Reshaping a nanobody against a bacterial helix-turn-helix protein

The target was a helix-turn-helix domain-containing protein from Alphaproteobacteria, and the sequence used may represent just one domain of it. The site lay mainly along one helix, the short loop after it and the start of the next helix.

Target sequence: MIEEIRIAGSRSPTRIDQMVGEKIRELRTAQNFTLSELGQELGISHQQLQKYETGTNRLSAGMLASVARVLRVPISELFQDAEAGTPDKRDPVTEARARCHTLVDRTNSVGKLETMAKVLRALSTD

Starting nanobody (VHH): EVQLVESGGGVVQPGGSLRLSCVASRIDIRLIAIAWYRQTPGNQRDWLATINTKGRIYYADSVKGRFTVSRDNAKNTVYLQMNSLRPEDTALYYCRDLDYDYWGQGTLVTVSS

In silico complex, binder last:
Amino acid sequence: MIEEIRIAGSRSPTRIDQMVGEKIRELRTAQNFTLSELGQELGISHQQLQKYETGTNRLSAGMLASVARVLRVPISELFQDAEAGTPDKRDPVTEARARCHTLVDRTNSVGKLETMAKVLRALSTD
Amino acid sequence: EVQLVESGGGVVQPGGSLRLSCVASRIDIRLIAIAWYRQTPGNQRDWLATINTKGRIYYADSVKGRFTVSRDNAKNTVYLQMNSLRPEDTALYYCRDLDYDYWGQGTLVTVSS
Repeated sequence: MIEEIRIAGSRSPTRIDQMVGEKIRELRTAQNFTLSELGQELGISHQQLQKYETGTNRLSAGMLASVARVLRVPISELFQDAEAGTPDKRDPVTEARARCHTLVDRTNSVGKLETMAKVLRALSTD
Repeated sequence: EVQLVESGGGVVQPGGSLRLSCVASRIDIRLIAIAWYRQTPGNQRDWLATINTKGRIYYADSVKGRFTVSRDNAKNTVYLQMNSLRPEDTALYYCRDLDYDYWGQGTLVTVSS
């Protein structure tokens, strides 16, 4: 028997909606959109957009997709805690990945590259 | 009715510094995002920097490292500290409310020897 798991959202309508709205406002102002300018791109009034940003109204999935597209961010970013910010301006994983790529890319020896592959393989296994 | 008033413009030599002020009235400065712009004759206004309601600050690449934004909540004021000024920084400087889309009147900065 598959037990039905209720997602007891810690959701109050205001908490999750406020978190998403605050993130939208952060991204909007970081890109120098006014409420009217972003509203125009989304096809809504600035008053409606303000209600989304304050968490007074909930965004539909379609509106979330439109916001993500206009602000040029992945939709998942809209659910990140605005107070933590975007994960610091240099996401540690992304930075670490870039350093790894740089090391591999500047290596011009087949032997060294093969050794790097063995090390990486060993690190990737449980 | 939100009002924004810029001040602090003037004439300064290259390499000098100025601090511009943007005083808000009829709204708490903490409740709005404020951006600084500048405009030379015949051109559109260029964005320089923004401070959001949480105090996070963003800069255009052209001024990063030379210009600093700060906010004094007790004086309901946002500042633009401009250092290492160059003749190309000569412009009319505006603050703008990104939530209600109000502009100040502008304050003139002239950088000349």

Residues are numbered sequentially along each chain, with no antibody numbering scheme. All structures and outcomes came from computer prediction, and none was confirmed by experiment. Every swap was in the nanobody, and each mutant was compared with the parent, meaning the best design up to that point.

The first mutant combined p.Ala33Thr in CDR1 with p.Asp99Ile in CDR3, and the calculation disfavored it. In the parent, Ala33 rested against the target's Thr29, while Asp99 formed salt bridges with the target's Arg25 and Arg28 and sat near the like charge of its Glu53. The mutant could not be placed reliably on the target. Leaving the arginines without an acidic partner was a plausible cause, though the larger, branched threonine may also have fitted poorly.

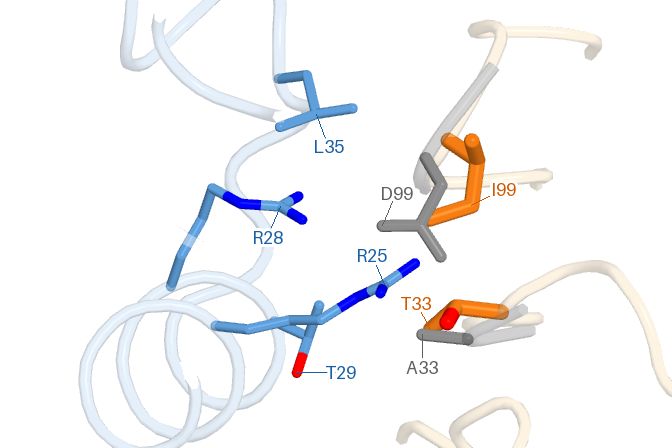
The p.Asp99Ile and p.Ala33Thr swaps by target Arg25, Arg28, Thr29 and Leu35, with old side chains gray, new ones orange and target residues blue. In every panel, a dashed line is a polar contact in that particular model; the text goes by what most predictions agree on, which may be fewer bonds.

In CDR2, p.Arg56Lys left the calculation indifferent. Arg56 had made a salt bridge with the target's Glu26, which the lysine only grazed despite carrying the same charge. That bridge apparently contributed little, as is common for ion pairs that compete with water.

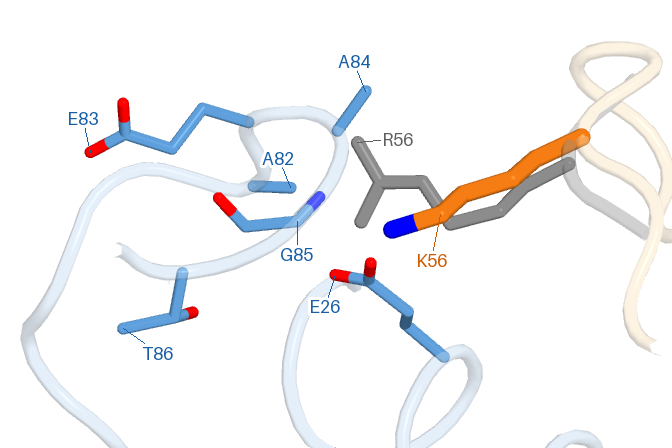
The p.Arg56Lys swap, with target Glu26 and the stretch from Ala82 to Thr86.

The CDR3 swap p.Tyr100Ser was neither favored nor disfavored. The tyrosine's hydrogen bond to the target's Gln50 disappeared, and the short serine just brushed the target's Thr34. Its neighbors adjusted: Asp99 settled against target Leu35, and Asp101 exchanged its packing on target Thr34 for a hydrogen bond to target Ser36. These gains may have offset the losses.

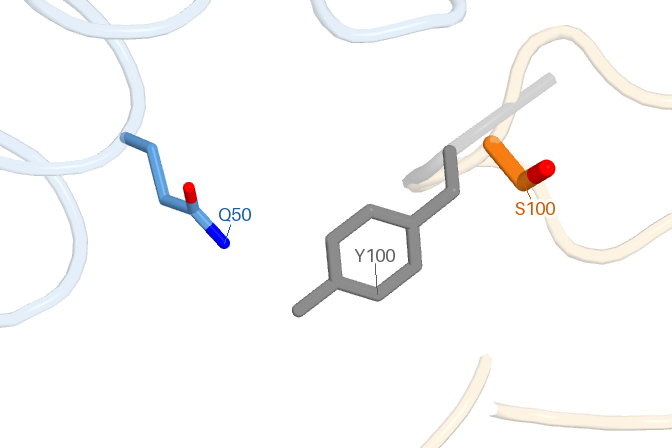
The p.Tyr100Ser swap, with target Gln50.

With p.Tyr58His in CDR2, the result was again about level with the parent. Both rings lay against the target's Ala30. An alanine offers only a small nonpolar surface, which the smaller ring presumably covered well enough.

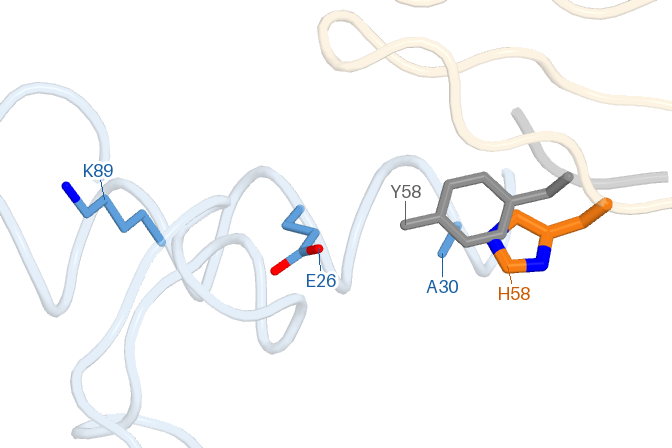
The p.Tyr58His swap, with target Glu26, Ala30 and Lys89.

Next came p.Thr53Trp, also in CDR2, which the calculation strongly favored. The threonine had scarcely reached the target's Arg25, whereas the tryptophan lay across target Arg25, Glu26 and Thr29. Those residues share one face of the helix, and even the charged ones have nonpolar stems on which a broad indole ring can rest. The added buried surface probably explained the gain. This mutant became the parent, and in it the nanobody's Lys54 paired with target Glu26 while Arg56 had no lasting contact.

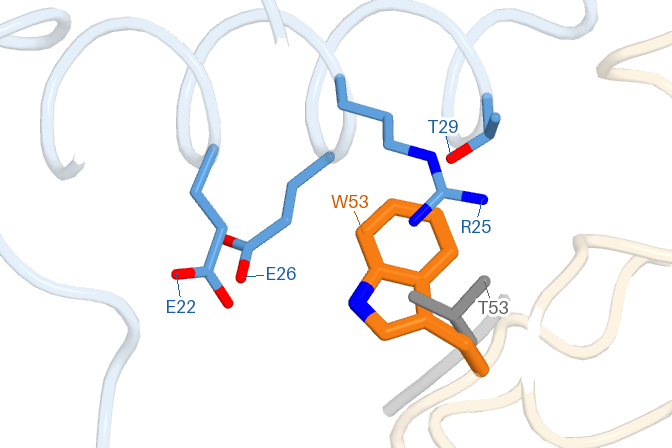
The p.Thr53Trp swap, with target Glu22, Arg25, Glu26 and Thr29.

A mutant carrying p.Ile29Val, p.Trp53Ser and p.Arg56Lys was disfavored. Position 29, in CDR1, stayed clear of the target with either side chain. Ser53 hydrogen-bonded to the target's Arg25 but gave up the ring's packing, and Lys56 took over the salt bridge to target Glu26 from Lys54. The missing ring was the likeliest cause, although the swaps were not separated.

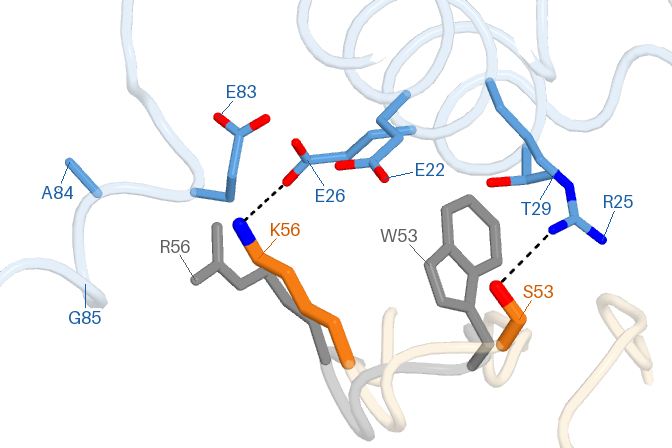
The p.Trp53Ser and p.Arg56Lys swaps, with target Glu22, Arg25, Glu26 and Thr29 among the residues drawn.

The calculation likewise disfavored the combination of p.Ile32Val, p.Trp53Asn and p.Arg56Lys. Residue 32 of CDR1 only skimmed the target's Arg25 before and after, and residue 56 remained disengaged. Asn53 still leaned on that arginine but no longer covered target Glu26 or Thr29, and Lys54 again lost its salt bridge. Together with the previous mutant, this suggested that a small polar side chain could not stand in for the indole.

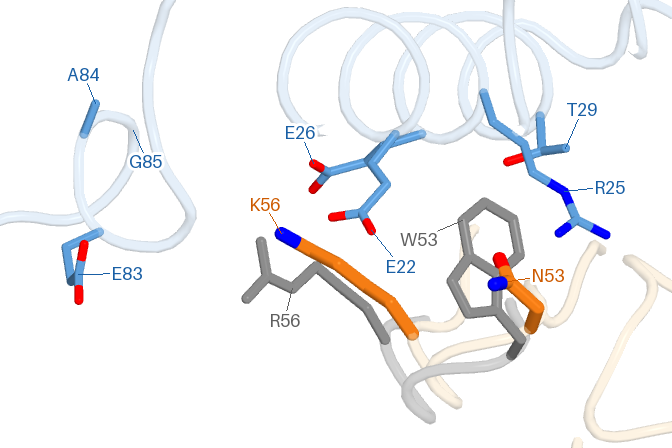
The p.Trp53Asn and p.Arg56Lys swaps, with target Glu22, Arg25, Glu26 and Thr29 among the residues drawn.

Pairing p.Tyr58Ile with p.Leu98Val in CDR3 was favored, and both swaps were carried forward. Ile58 covered the target's Ala30 as the tyrosine had. Val98 kept the leucine's packing on target Thr29 and Asn32, though not its backbone hydrogen bond to target Arg28. The gains appeared nearby: Asp99 made a main-chain hydrogen bond with the backbone of target Leu35, Trp53 hydrogen-bonded to target Glu22, and Lys54 packed against target Glu26. The shorter valine may have let CDR3 seat differently, but this mutant alone could not apportion the credit.

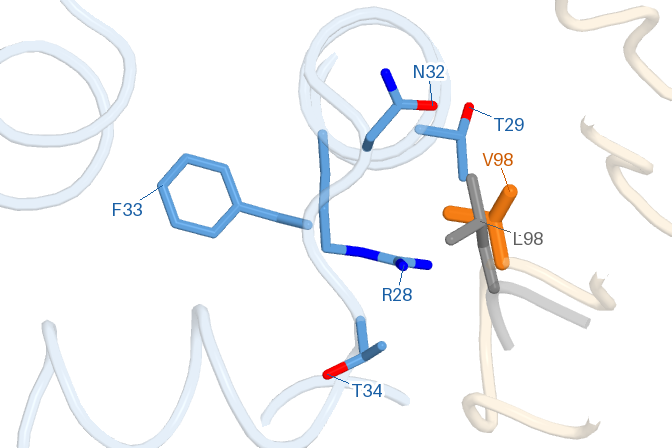
The p.Leu98Val swap, with target Arg28, Thr29, Asn32, Phe33 and Thr34.

On the new parent, p.Arg56Lys made no appreciable difference to the calculation. Neither side chain held a contact with the target, so there was little to gain or lose.

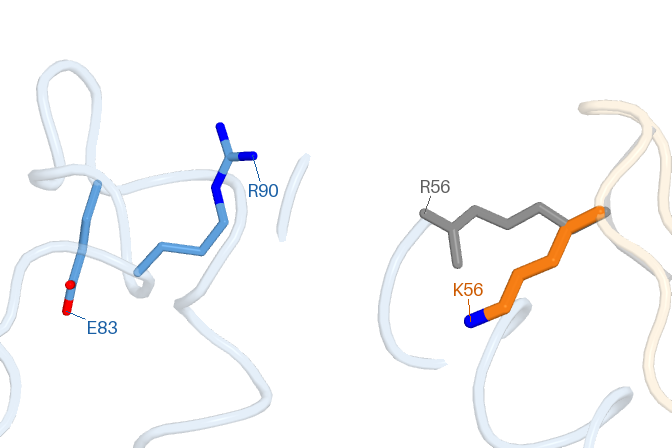
The p.Arg56Lys swap, with target Glu83 and Arg90.

The swaps p.Asp28Thr and p.Leu31Asn in CDR1, together with p.Asp101Thr in CDR3, were favored and gave the next parent. Their own contacts hardly explained why. Residue 28 stayed off the target, residue 31 kept its backbone hydrogen bond to target Arg25, and residue 101 still rested on target Thr34. Elsewhere, Tyr100 lost its hydrogen bond to target Gln50, while Asp99 gained packing on target Leu35 and was no longer close to target Glu53. Relief of that repulsion between acids may have helped, but no single swap could be credited.

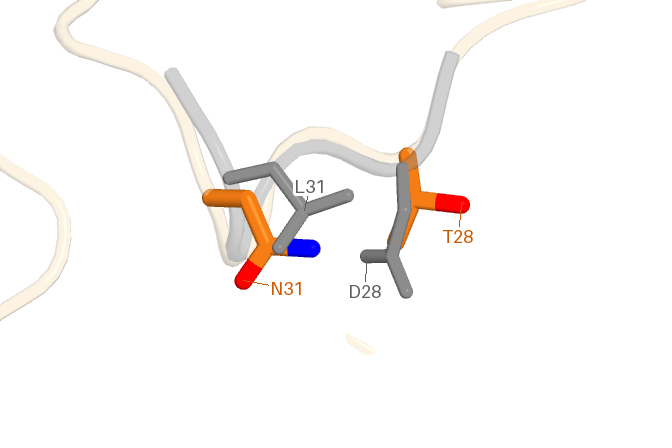
The p.Leu31Asn and p.Asp28Thr swaps, with no target residue near enough to be drawn.

A mutant with p.Thr50Ser in CDR2 and p.Arg96Lys and p.Val98His in CDR3 was strongly disfavored. Thr50 had hydrogen-bonded to the target's Asn32, which the serine merely touched. Arg96 had light contact with target Asn32 and Thr34, and the lysine kept only the latter. His98 retained the packing on target Thr29 and Asn32, adding a hydrogen bond to that asparagine and a backbone one to target Arg28. However, Thr101 came off target Thr34, and Asp99 was back near target Glu53. The bulkier histidine may have displaced CDR3, though the other swaps could share the blame; either way, new hydrogen bonds did not rescue the design.

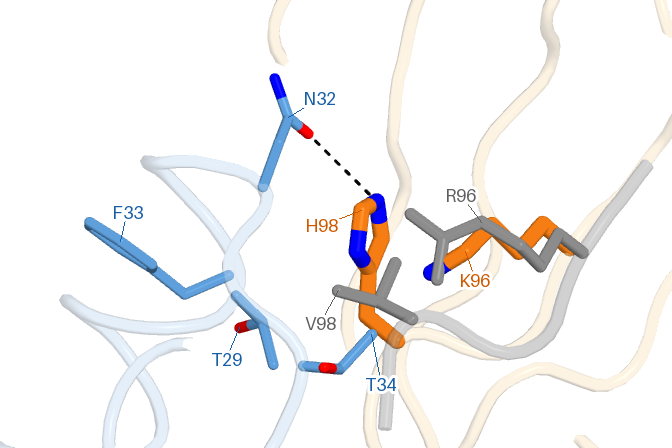
The p.Val98His and p.Arg96Lys swaps, with target Thr29, Asn32, Phe33 and Thr34.

Combining p.Ala35Pro in CDR1, p.Trp53Glu and p.Tyr100Asn was heavily disfavored by the calculation. In the parent, Ala35 lightly touched the target's Asn32, Trp53 covered target Glu22, Arg25 and Glu26, and Tyr100 lay on target Leu35. No dependable complex emerged for the mutant, so any explanation was conjecture. Glutamate would bring negative charge to an already acidic patch, proline could disturb the nanobody's strand, and asparagine would offer a leucine little nonpolar surface.

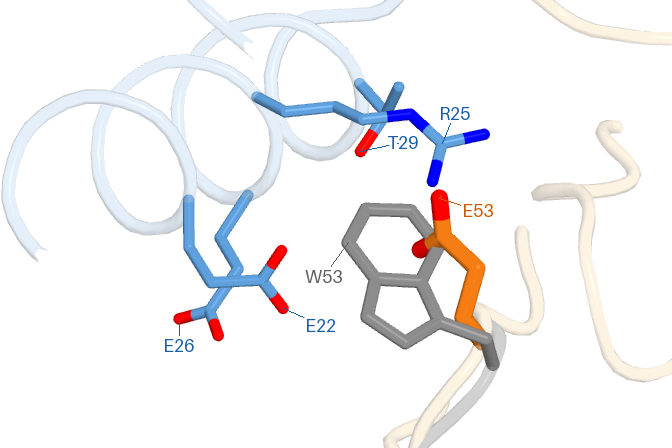
The p.Trp53Glu swap laid onto the parent's pose, with target Glu22, Arg25, Glu26 and Thr29.

The single swap p.Ile58Val came out about even with the parent. One carbon shorter, the valine no longer stayed in contact with the target's Ala30. That contact therefore seemed dispensable, consistent with the earlier tolerance of histidine.

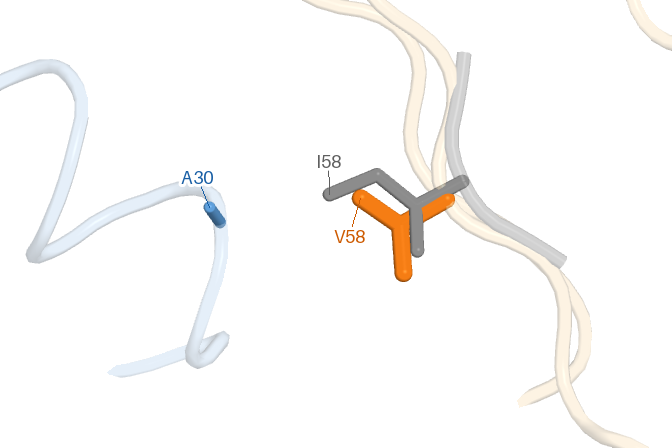
The p.Ile58Val swap, with target Ala30.

When p.Arg56Lys was tried on this parent, the calculation showed no preference. As before, neither arginine nor lysine engaged the target in any sustained way.

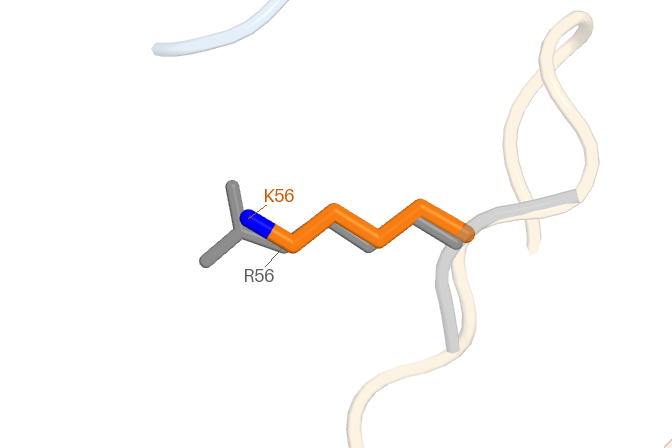
The p.Arg56Lys swap, with no target residue within drawing range.

In CDR1, p.Arg30Ser was effectively neutral. Neither the long cation nor the small hydroxyl side chain had a persistent partner on the target, which suggested that the position lay outside the working interface.

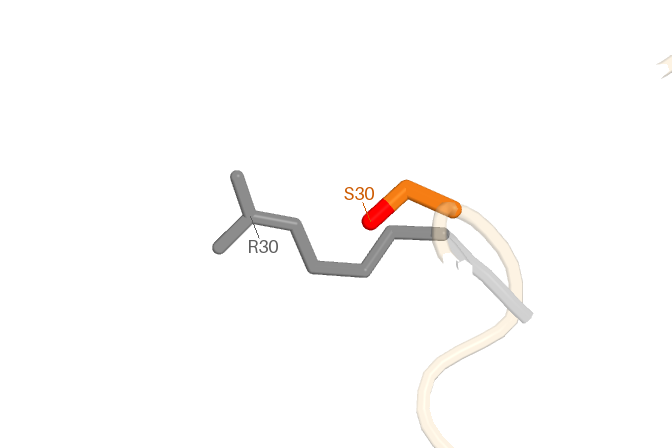
The p.Arg30Ser swap, without any target residue close enough to show.

The calculation rated p.Thr101Gln much like the parent. Glutamine rested on the target's Thr34 just as threonine and aspartate had, so this contact seemed to ask for no particular side-chain shape.

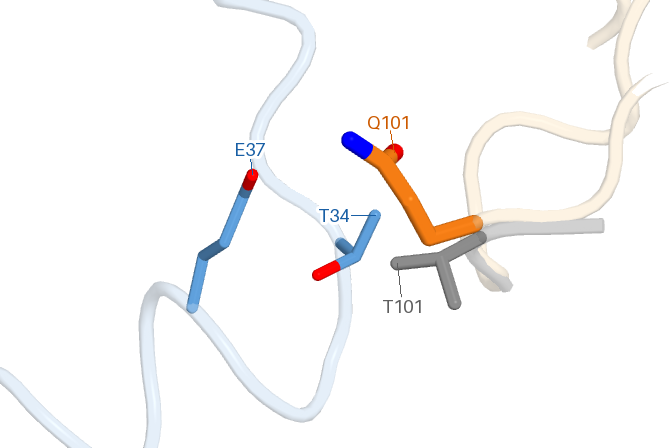
The p.Thr101Gln swap, with target Thr34 and Glu37.

A mutant bearing p.Asn31Asp, p.Trp53Thr and p.Asp99Ile was strongly disfavored. The parent had used the backbone of Asn31 to bond to target Arg25, Trp53 to cover the helix, and Asp99 to engage target Arg25, Arg28 and Leu35. The mutant's placement was too uncertain to read contacts from. Undoing the favored tryptophan while removing the arginines' acidic partner probably accounted for much of the drop, and the effect of Asp31 remained unknown.

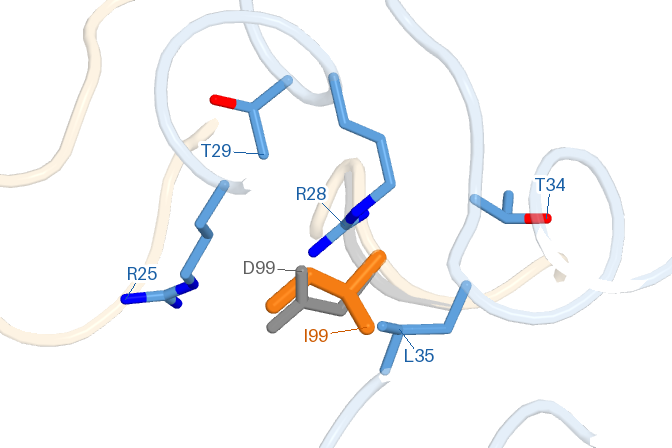
The p.Asp99Ile swap laid onto the parent's pose, with target Arg25, Arg28, Thr29, Thr34 and Leu35.

The reversion p.Val98Leu was disfavored by the calculation. Leucine packed on the target's Thr29 and Asn32 as valine had, and made backbone hydrogen bonds to target Arg28 and Leu35, while Arg96 gained a salt bridge to target Glu37. Yet Asp99 lost its own backbone bond to that leucine and returned to the vicinity of target Glu53, and Tyr100 lost its packing on target Leu35. This swap isolated the preference for valine, at least in this background. As with histidine, a larger residue at 98 made more contacts itself but apparently left its neighbors worse placed.

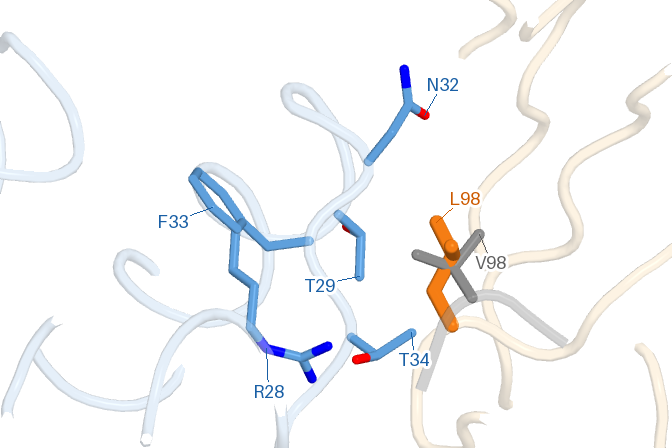
The p.Val98Leu swap, with target Arg28, Thr29, Asn32, Phe33 and Thr34.

The calculation strongly disfavored p.Asp99Trp. Aspartate had supplied salt bridges to the target's Arg25 and Arg28, along with packing and a backbone bond at its Leu35; with tryptophan, no credible docked arrangement was found. This single swap showed how much rested on the position. Lost charge, added bulk or both could have been responsible, though the mutants containing isoleucine here also pointed toward a need for the acid.

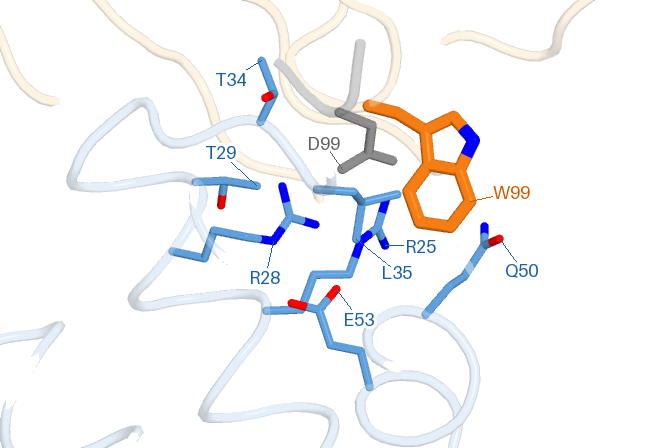
The p.Asp99Trp swap laid onto the parent's pose, with target residues including Arg25, Arg28, Leu35 and Glu53.

The best design overall carried p.Asp28Thr, p.Leu31Asn, p.Thr53Trp, p.Tyr58Ile, p.Leu98Val and p.Asp101Thr. The calculation favored it over the start by a wide margin and modelled its interface with confidence.

Final nanobody: EVQLVESGGGVVQPGGSLRLSCVASRITIRNIAIAWYRQTPGNQRDWLATINWKGRIIYADSVKGRFTVSRDNAKNTVYLQMNSLRPEDTALYYCRDVDYTYWGQGTLVTVSS

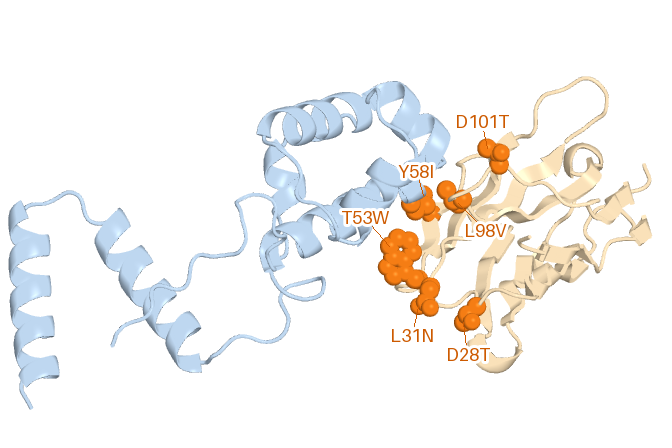
The whole final complex, with the target pale blue, the nanobody pale orange and side chains that differ from the start as orange spheres.

For this target, the predictions favored a broad aromatic side chain at nanobody position 53, spread over target Glu22, Arg25 and Glu26, with Lys54 alongside to pair with the glutamates. They favored aspartate at 99, facing target Arg25 and Arg28 and bonded to the backbone of target Leu35, and a compact valine at 98 against target Thr29 and Asn32. The nanobody's Thr50 and framework Trp47 hydrogen-bonded to that asparagine, its Ala33 met target Thr29, and its residue 31 backbone held target Arg25, although none was tested alone. Nanobody positions 30, 56, 58, 100 and 101 tolerated the swaps tried singly. The predictions argued against small or acidic residues at 53, larger ones at 98, hydrophobic replacements at 99 and, more tentatively, any CDR3 arrangement that pushed Asp99 toward the target's Glu53.